# Substitutions in a minibinder against UPF0102 protein OZSIB_0600

The target is UPF0102 protein OZSIB_0600, from Bacteria candidate phyla.

Target sequence: MTKTRQSLGRRGEELAAALLEGKGMVILGRNVRTRYGELDLVARDGDTVVFVEVRSRTQTAHGDPLETVSRAKQGRVTRMARWYLAAHHLPADTYCRFDVVGVVFAPGCPPQVTHVVNAFWA

Starting minibinder: MPLRPLNKEERKEFDEFFQAVLEKLRKNGGSEEMYRKAIKLIREFRRALRRGRDVDREEYLSQLQ

Modelled complex:
């Protein structure tokens, strides 16, 4: 990863974390590694454990950072969530939610930060 | 001890401040130092609101270039 992409990703994650904290959520972990991948942020919203994906993009990048999560990605996140609960000795029936925070950086525009609650899992 | 959540009026004030900080970052996303300062100020502003203080939004914003 280039320094520019690392900086963009870090800035997006910091803005996302600050936004979520302002909404009353508690950040439990950042860049949490699991057997099935990495979770960008893990947060608590009351009694619910919230798994958060942060998508950072420039205006010139194709694709909407809030695009629907693919079925394959949903499966992987579900496995990571189960791993997280077990690894932290939380009950398997702990209430969980998956959120997305999109961050768009564009020249001459303020960063655009959008929080999508409950992006999947019915 | 968990901190109390912001009430409805405080959350609106926080949301407005958050957006105002994003406006200050508009200049091509700003420098790394400016981002760190912005995050610090957002957290300080939220903390002041949570303590029930009457906060001056412009005083906080003036700390950003």
């Amino acid at each position: 990863m280039t320094k520019t992409r690392q900086s963009l990703g870090r800035r997006g994650e910091e803005l996302a974390a600050a936004l979520l904290e302002g909404k009353g959520m508690v950040i439990l972990g950042r860049n949490v590694r699991t057997r099935y991948g990495e979770l960008d942020l893990v947060a608590r919203d009351g009694d619910t454990v919230v798994f958060v994906e942060v998508r950072s993009r420039t205006q010139t990048a194709h694709g909407d950072p809030l695009e629907t999560v693919s079925r394959a990605k949903q499966g992987r996140v579900t496995r990571m969530a189960r791993w997280y609960l077990a690894a932290h000795h939380l009950p398997a029936d702990t209430y969980c939610r998956f959120d997305v925070v999109g961050v768009v950086f564009a020249p001459g525009c303020p960063p655009q930060v959008t929080h999508v609650v409950n992006a999947f899992w019915a | 001890m968990p901190l109390r959540p912001l009430n409805k009026e405080e959350r609106k004030e926080f949301d407005e401040f958050f957006q105002a900080v994003l406006e200050k970052l508009r200049k091509n996303g700003g420098s790394e130092e400016m981002y760190r300062k912005a995050i610090k100020l957002i957290r300080e502003f939220r903390r002041a609101l949570r303590r029930g203080r009457d906060v001056d939004r412009e005083e906080y914003l003036s700390q950003l270039q």

Every structure and outcome here was predicted by computation, and none was measured in an assay.

## Leu22Tyr

Leu22Tyr ranked far lower than the starting design, which remained the incumbent. In the binder's first helix, Leu22 had nestled against a nonpolar patch formed by the target's Leu15, Pro111 and Val113. With tyrosine there, the binder could not be placed reliably. A long, rigid ring may fit poorly where a compact, branched side chain sat.

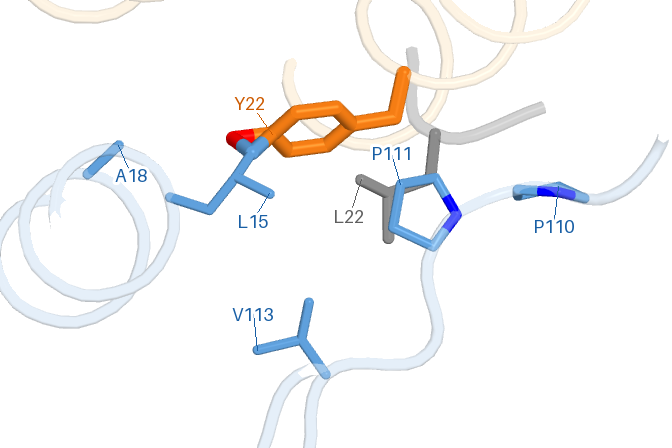
Leu22Tyr near the target's Leu15, Pro111 and Val113, with the old side chain gray, the new one orange and target residues blue. Here and below, any dashes link polar atoms that lie close in one sampled model; the text follows the consensus of the predictions, so the two can differ.

## Gly29Gln

The Gly29Gln variant was predicted to bind more tightly and became the incumbent. Gly29, in the loop after the first helix, had made no lasting contact with the target. Glutamine hydrogen-bonded to the backbone of the target's Ala106 and Cys109, while its own backbone bonded to the target's Arg11. Its amide can both donate and accept hydrogen bonds, which probably suits the exposed backbone of this target loop.

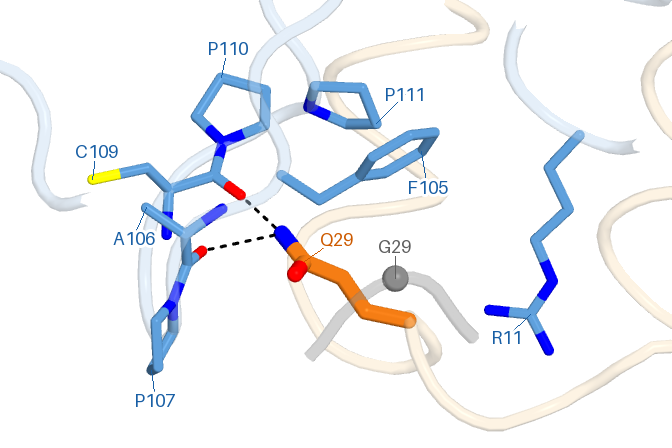
Gly29Gln with the target's Arg11, Ala106 and Cys109.

## Arg26Asp

Predicted binding was much worse with Arg26Asp. In the incumbent, this first-helix arginine lay along the target's Gly108, Cys109 and Pro110 and hydrogen-bonded to the Gly108 backbone. Aspartate touched the same residues but bonded to the Cys109 backbone instead. Being short and negative, it probably could not replace arginine's reach or its ability to donate a hydrogen bond to a carbonyl.

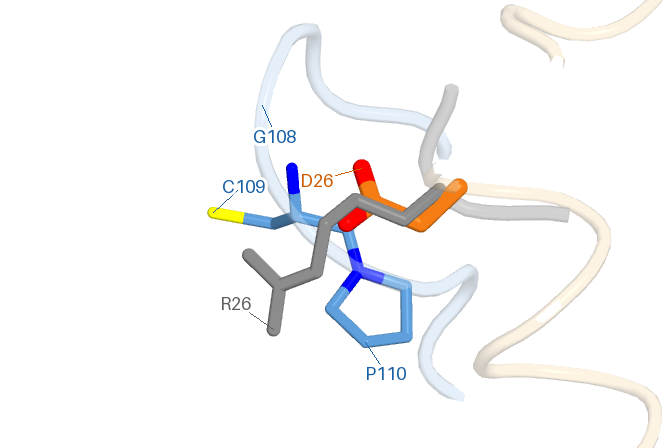
Arg26Asp beside the target's Gly108, Cys109 and Pro110.

## Tyr35Leu

With Tyr35Leu, the design ranked far below the incumbent. Tyr35, in the second helix, had rested against the target's Arg11 and Phe105, and leucine kept those partners. Nearby, the binder's Gln29 gained contact with the target's Ala106, but the binder's Leu22 lost the target's Leu15. A broad aromatic ring may fill this space and support neighbouring contacts better than leucine can.

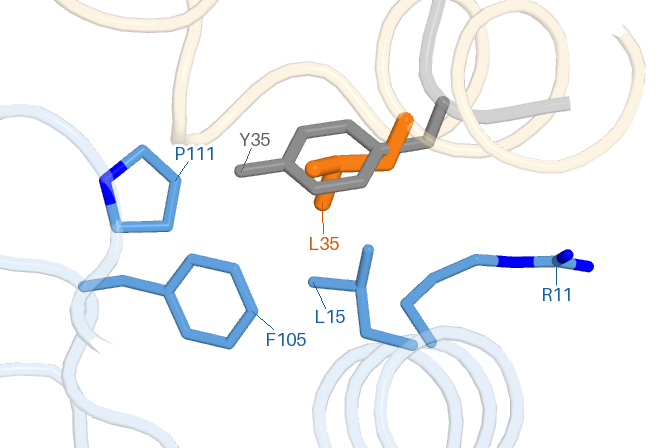
Tyr35Leu among the target's Arg11, Leu15, Phe105 and Pro111.

## Leu25Pro

Leu25Pro was predicted to bind far more weakly. Leu25 had leaned on the target's Pro111 from late in the first helix, and the variant gave no trustworthy model of the complex. Proline lacks the backbone NH that helical hydrogen bonding needs, so it may have distorted the helix as well as removing a nonpolar contact.

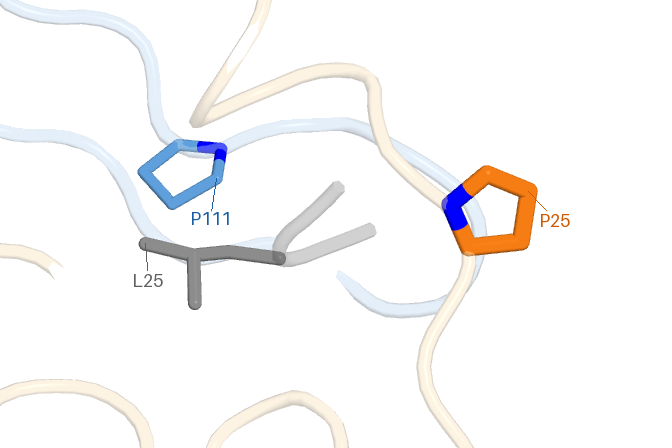
Leu25Pro beside the target's Pro111, with the variant laid onto the earlier design's pose.

## Leu6Ile

The Leu6Ile variant ranked lower. Both leucine and isoleucine, in the loop before the first helix, only grazed the target's Gly22. The contacts do not explain the decline.

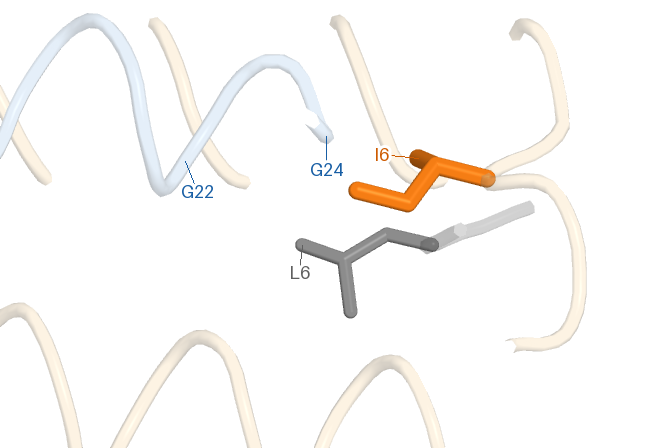
Leu6Ile near the target's Gly22 and Gly24.

## Leu22Phe

For Leu22Phe, the prediction was much weaker binding. Leucine's fit against the target's Leu15, Pro111 and Val113 again gave way to an uncertain placement of the binder. Phenylalanine has no hydroxyl, so the trouble it shared with tyrosine probably lay in the ring's size and shape.

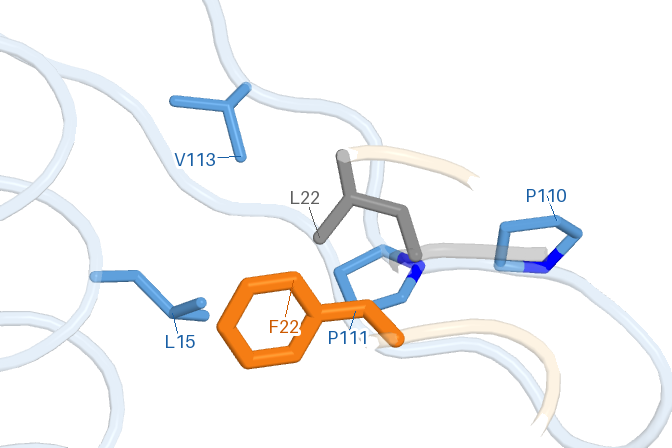
Leu22Phe with the target's Leu15, Pro111 and Val113.

## Glu32Pro

Glu32Pro was predicted to bind worse than the incumbent. At the start of the second helix, Glu32 had formed salt bridges with the target's Arg10 and Arg11 and a hydrogen bond with its Ser7. Proline merely brushed Ser7 and Arg11. Helices often tolerate proline in their first turn, so the likelier cost was losing a negative charge opposite these arginines.

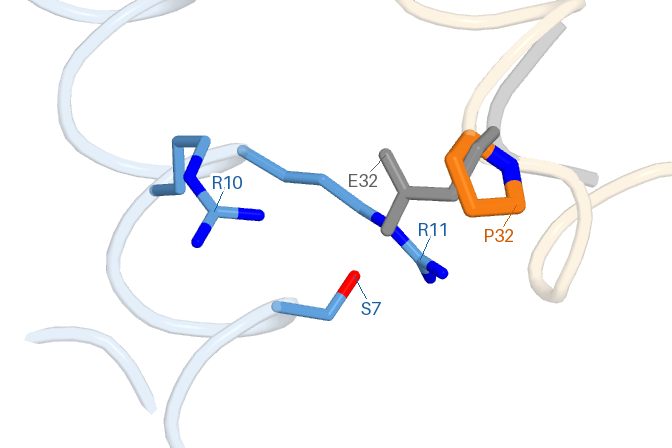
Glu32Pro facing the target's Ser7, Arg10 and Arg11.

## Glu23Ser

Glu23Ser also ranked lower. From the first helix, Glu23 had lain against the target's Pro110, which the shorter serine scarcely reached. The binder's Arg26 lost its hydrogen bond to the target's Gly108 backbone, although the binder's own Arg11 gained one to the target's Lys23 backbone. A looser hold on the loop around Pro110 may have outweighed that gain.

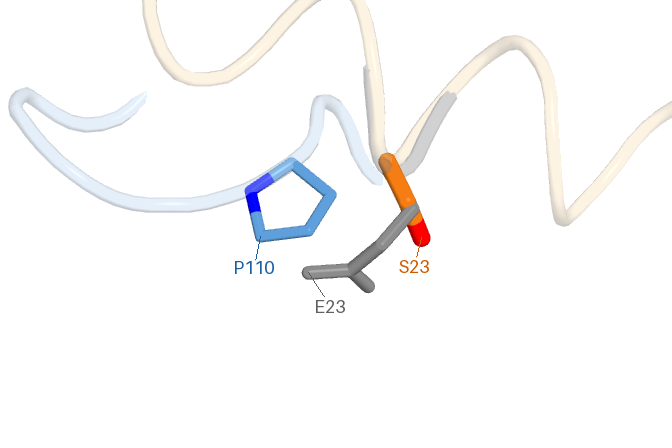
Glu23Ser next to the target's Pro110.

## Tyr35Asp

Much weaker binding was predicted for Tyr35Asp. The ring that had met the target's Arg11 and Phe105 was gone, and no dependable arrangement of the complex emerged. An acid might seem a good partner for arginine, but this position appears to need nonpolar surface, and partly burying a charge is costly.

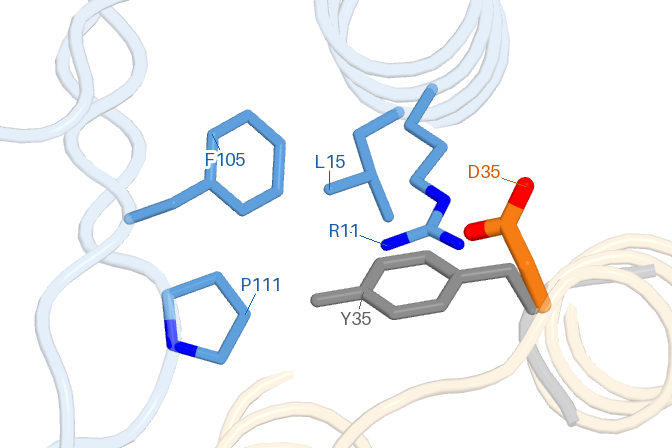
Tyr35Asp near the target's Arg11, Leu15 and Phe105, with the variant laid onto the earlier design's pose.

## Arg26Asn

The Arg26Asn variant was predicted to bind more weakly. Asparagine touched the target's Cys109 and Pro110 and hydrogen-bonded to the Cys109 backbone, but gave up arginine's hold on the target's Gly108. The binder's Arg11 also lost contact with the target's Lys23. The decline was milder than with the similarly sized aspartate, suggesting that short reach hurt and negative charge hurt further.

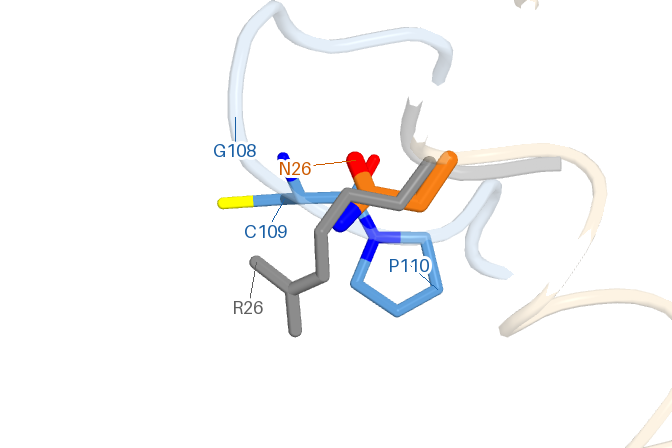
Arg26Asn alongside the target's Gly108, Cys109 and Pro110.

## Tyr35Glu

Tyr35Glu ranked far lower. As with aspartate, giving up the ring's contacts with the target's Arg11 and Phe105 left the binding position unresolved. Glutamate's extra length did not help, which fits a site that prefers an aromatic surface to a charge.

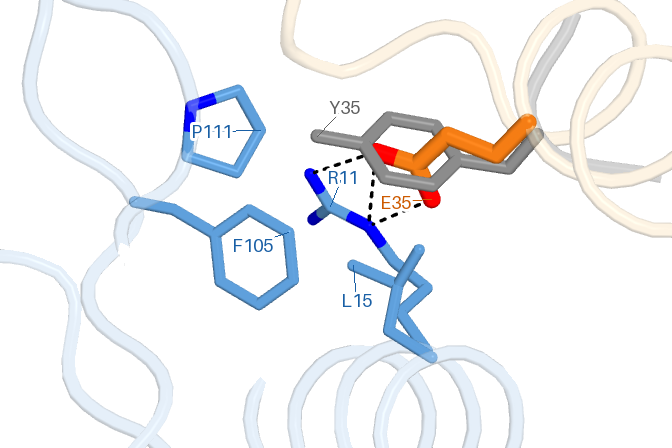
Tyr35Glu with the target's Arg11, Leu15 and Phe105.

## Leu22Gln

With Leu22Gln, the design was predicted to bind much worse, and no reliable complex was modelled. Glutamine is closer to leucine in size than the rings were, but its polar amide is a poor match for the target's Leu15, Pro111 and Val113. Together, the variants at this position suggested that both shape and nonpolar character mattered.

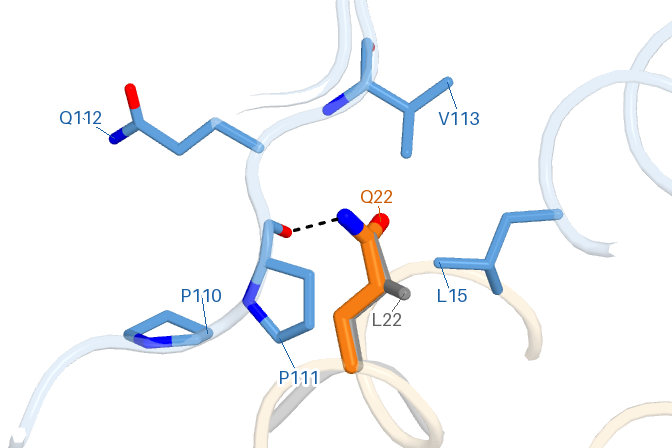
Leu22Gln near the target's Leu15, Pro111 and Val113.

## Gln29Val

Gln29Val ranked below the incumbent. The binder's Gln29 had hydrogen-bonded to the target's Arg11 and to the backbone of its Ala106 and Cys109, whereas valine, like the original glycine, found no consistent partner. Simply having a side chain was apparently not enough, and glutamine's length and polar tip probably supplied the benefit.

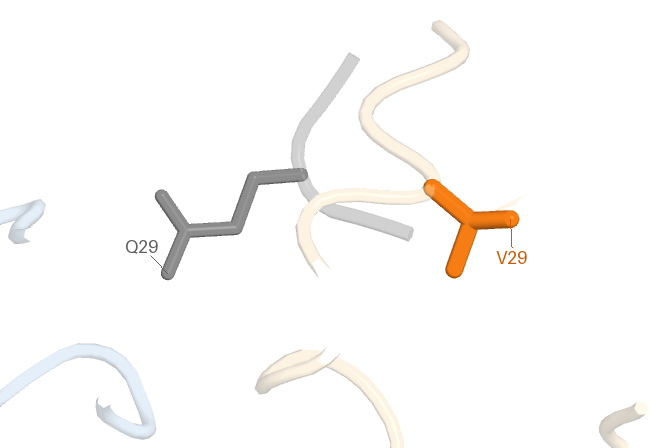
Gln29Val, with the old binder laid onto the new pose and no target residue close enough to be drawn.

## Phe18Met

Predicted binding became far weaker with Phe18Met. In the first helix, Phe18 had spanned the target's Ala18, Leu19 and Val113, and methionine kept Ala18 and Leu19 but lost Val113. Farther away, the binder's Gly30 lost its backbone hydrogen bond to the target's Arg11, and the binder's Arg43 lost its salt bridge with the target's Glu21. These scattered losses suggest that a rigid ring here helped seat the whole binder.

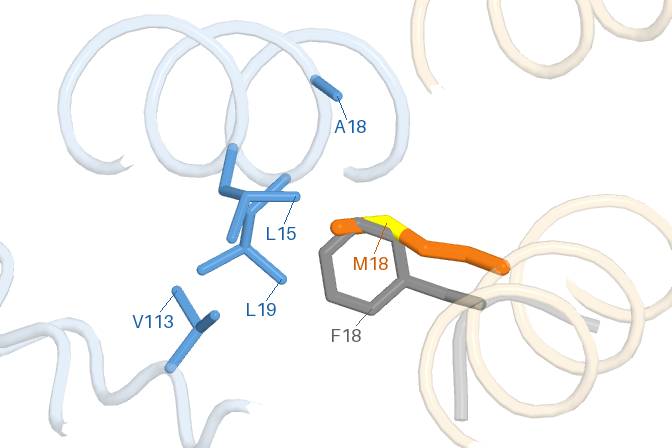
Phe18Met with the target's Leu15, Ala18, Leu19 and Val113.

## Phe18Tyr

Phe18Tyr ranked higher and took over as the incumbent, carrying Gln29 forward. Tyrosine kept phenylalanine's contacts with the target's Leu19 and Val113, though not Ala18 in this model, and added a hydrogen bond to the target's Leu15 backbone. The binder's Arg11 also gained a bond to the target's Lys23 backbone. The likely advantage was keeping the ring while adding a hydroxyl within reach of a partner.

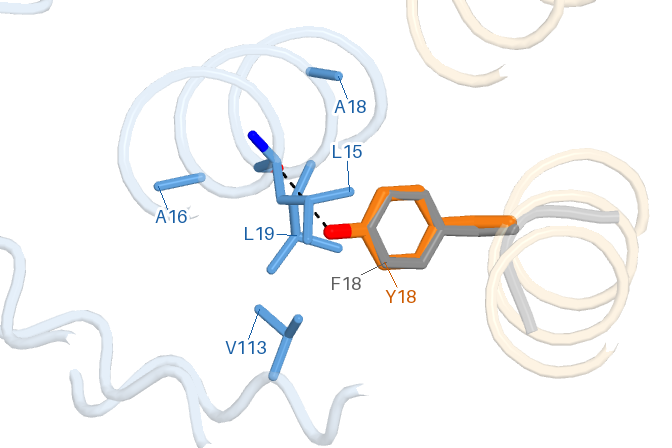
Phe18Tyr among the target's Leu15, Ala18, Leu19 and Val113.

## Tyr35Phe

The Tyr35Phe variant was predicted to bind better and became the incumbent, retaining Tyr18 and Gln29. Tyrosine had contacted the target's Arg11 and Phe105, while phenylalanine settled against the target's Arg11, Glu14 and Leu15. The binder's Glu32 lost its hydrogen bond to the target's Ser7. The tyrosine hydroxyl had shown no hydrogen bond to the target, so removing it may have let the ring sit more comfortably against the target's helix.

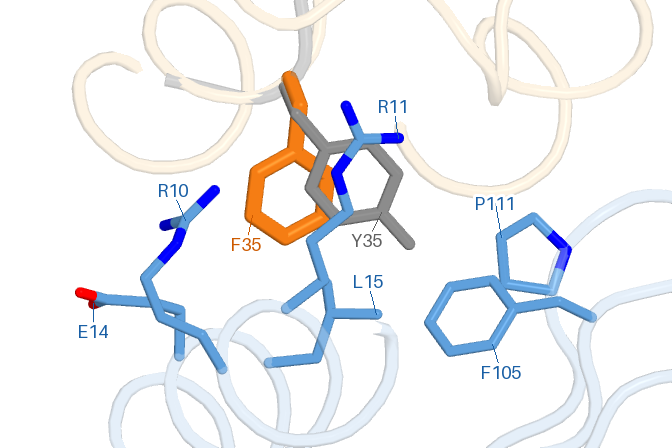
Tyr35Phe with the target's Arg11, Glu14, Leu15 and Phe105.

## The resulting design

The best design combined Phe18Tyr, Gly29Gln and Tyr35Phe. It ranked far higher than the starting design, and its interface was predicted with confidence.

Final sequence: MPLRPLNKEERKEFDEFYQAVLEKLRKNQGSEEMFRKAIKLIREFRRALRRGRDVDREEYLSQLQ

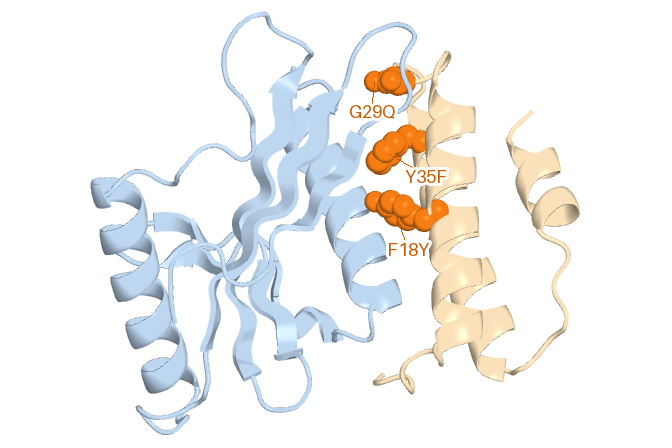
The whole final complex, with the target pale blue, the binder pale orange and the side chains that differ from the start as orange spheres.

## What this target wants from a binder

The predictions favor a closely fitted nonpolar core over the target's Leu15, Ala18, Leu19, Pro111 and Val113. On the binder, that means leucine at 22, a helix-compatible nonpolar residue such as leucine at 25, and aromatic rings at 18 and 35. Tyrosine is preferred at 18, where its hydroxyl can reach the target's backbone, and phenylalanine at 35.

Around that core, they favor long polar side chains. The binder's Arg26 and Gln29 hydrogen-bond to the backbone of the target's loop from Ala106 to Cys109, its Glu23 appears to support that region, and its Glu32 pairs with the target's Arg10 and Arg11. The binder's Phe14, Ile39, Arg43 and Arg46 also meet the target, at Gly22, Glu14, Leu15 and Glu21, but were never varied.

The predictions argue against rings or glutamine at binder position 22, methionine at 18, leucine or acids at 35, proline at 25 or 32, isoleucine at 6, and shorter side chains at 23, 26 and 29.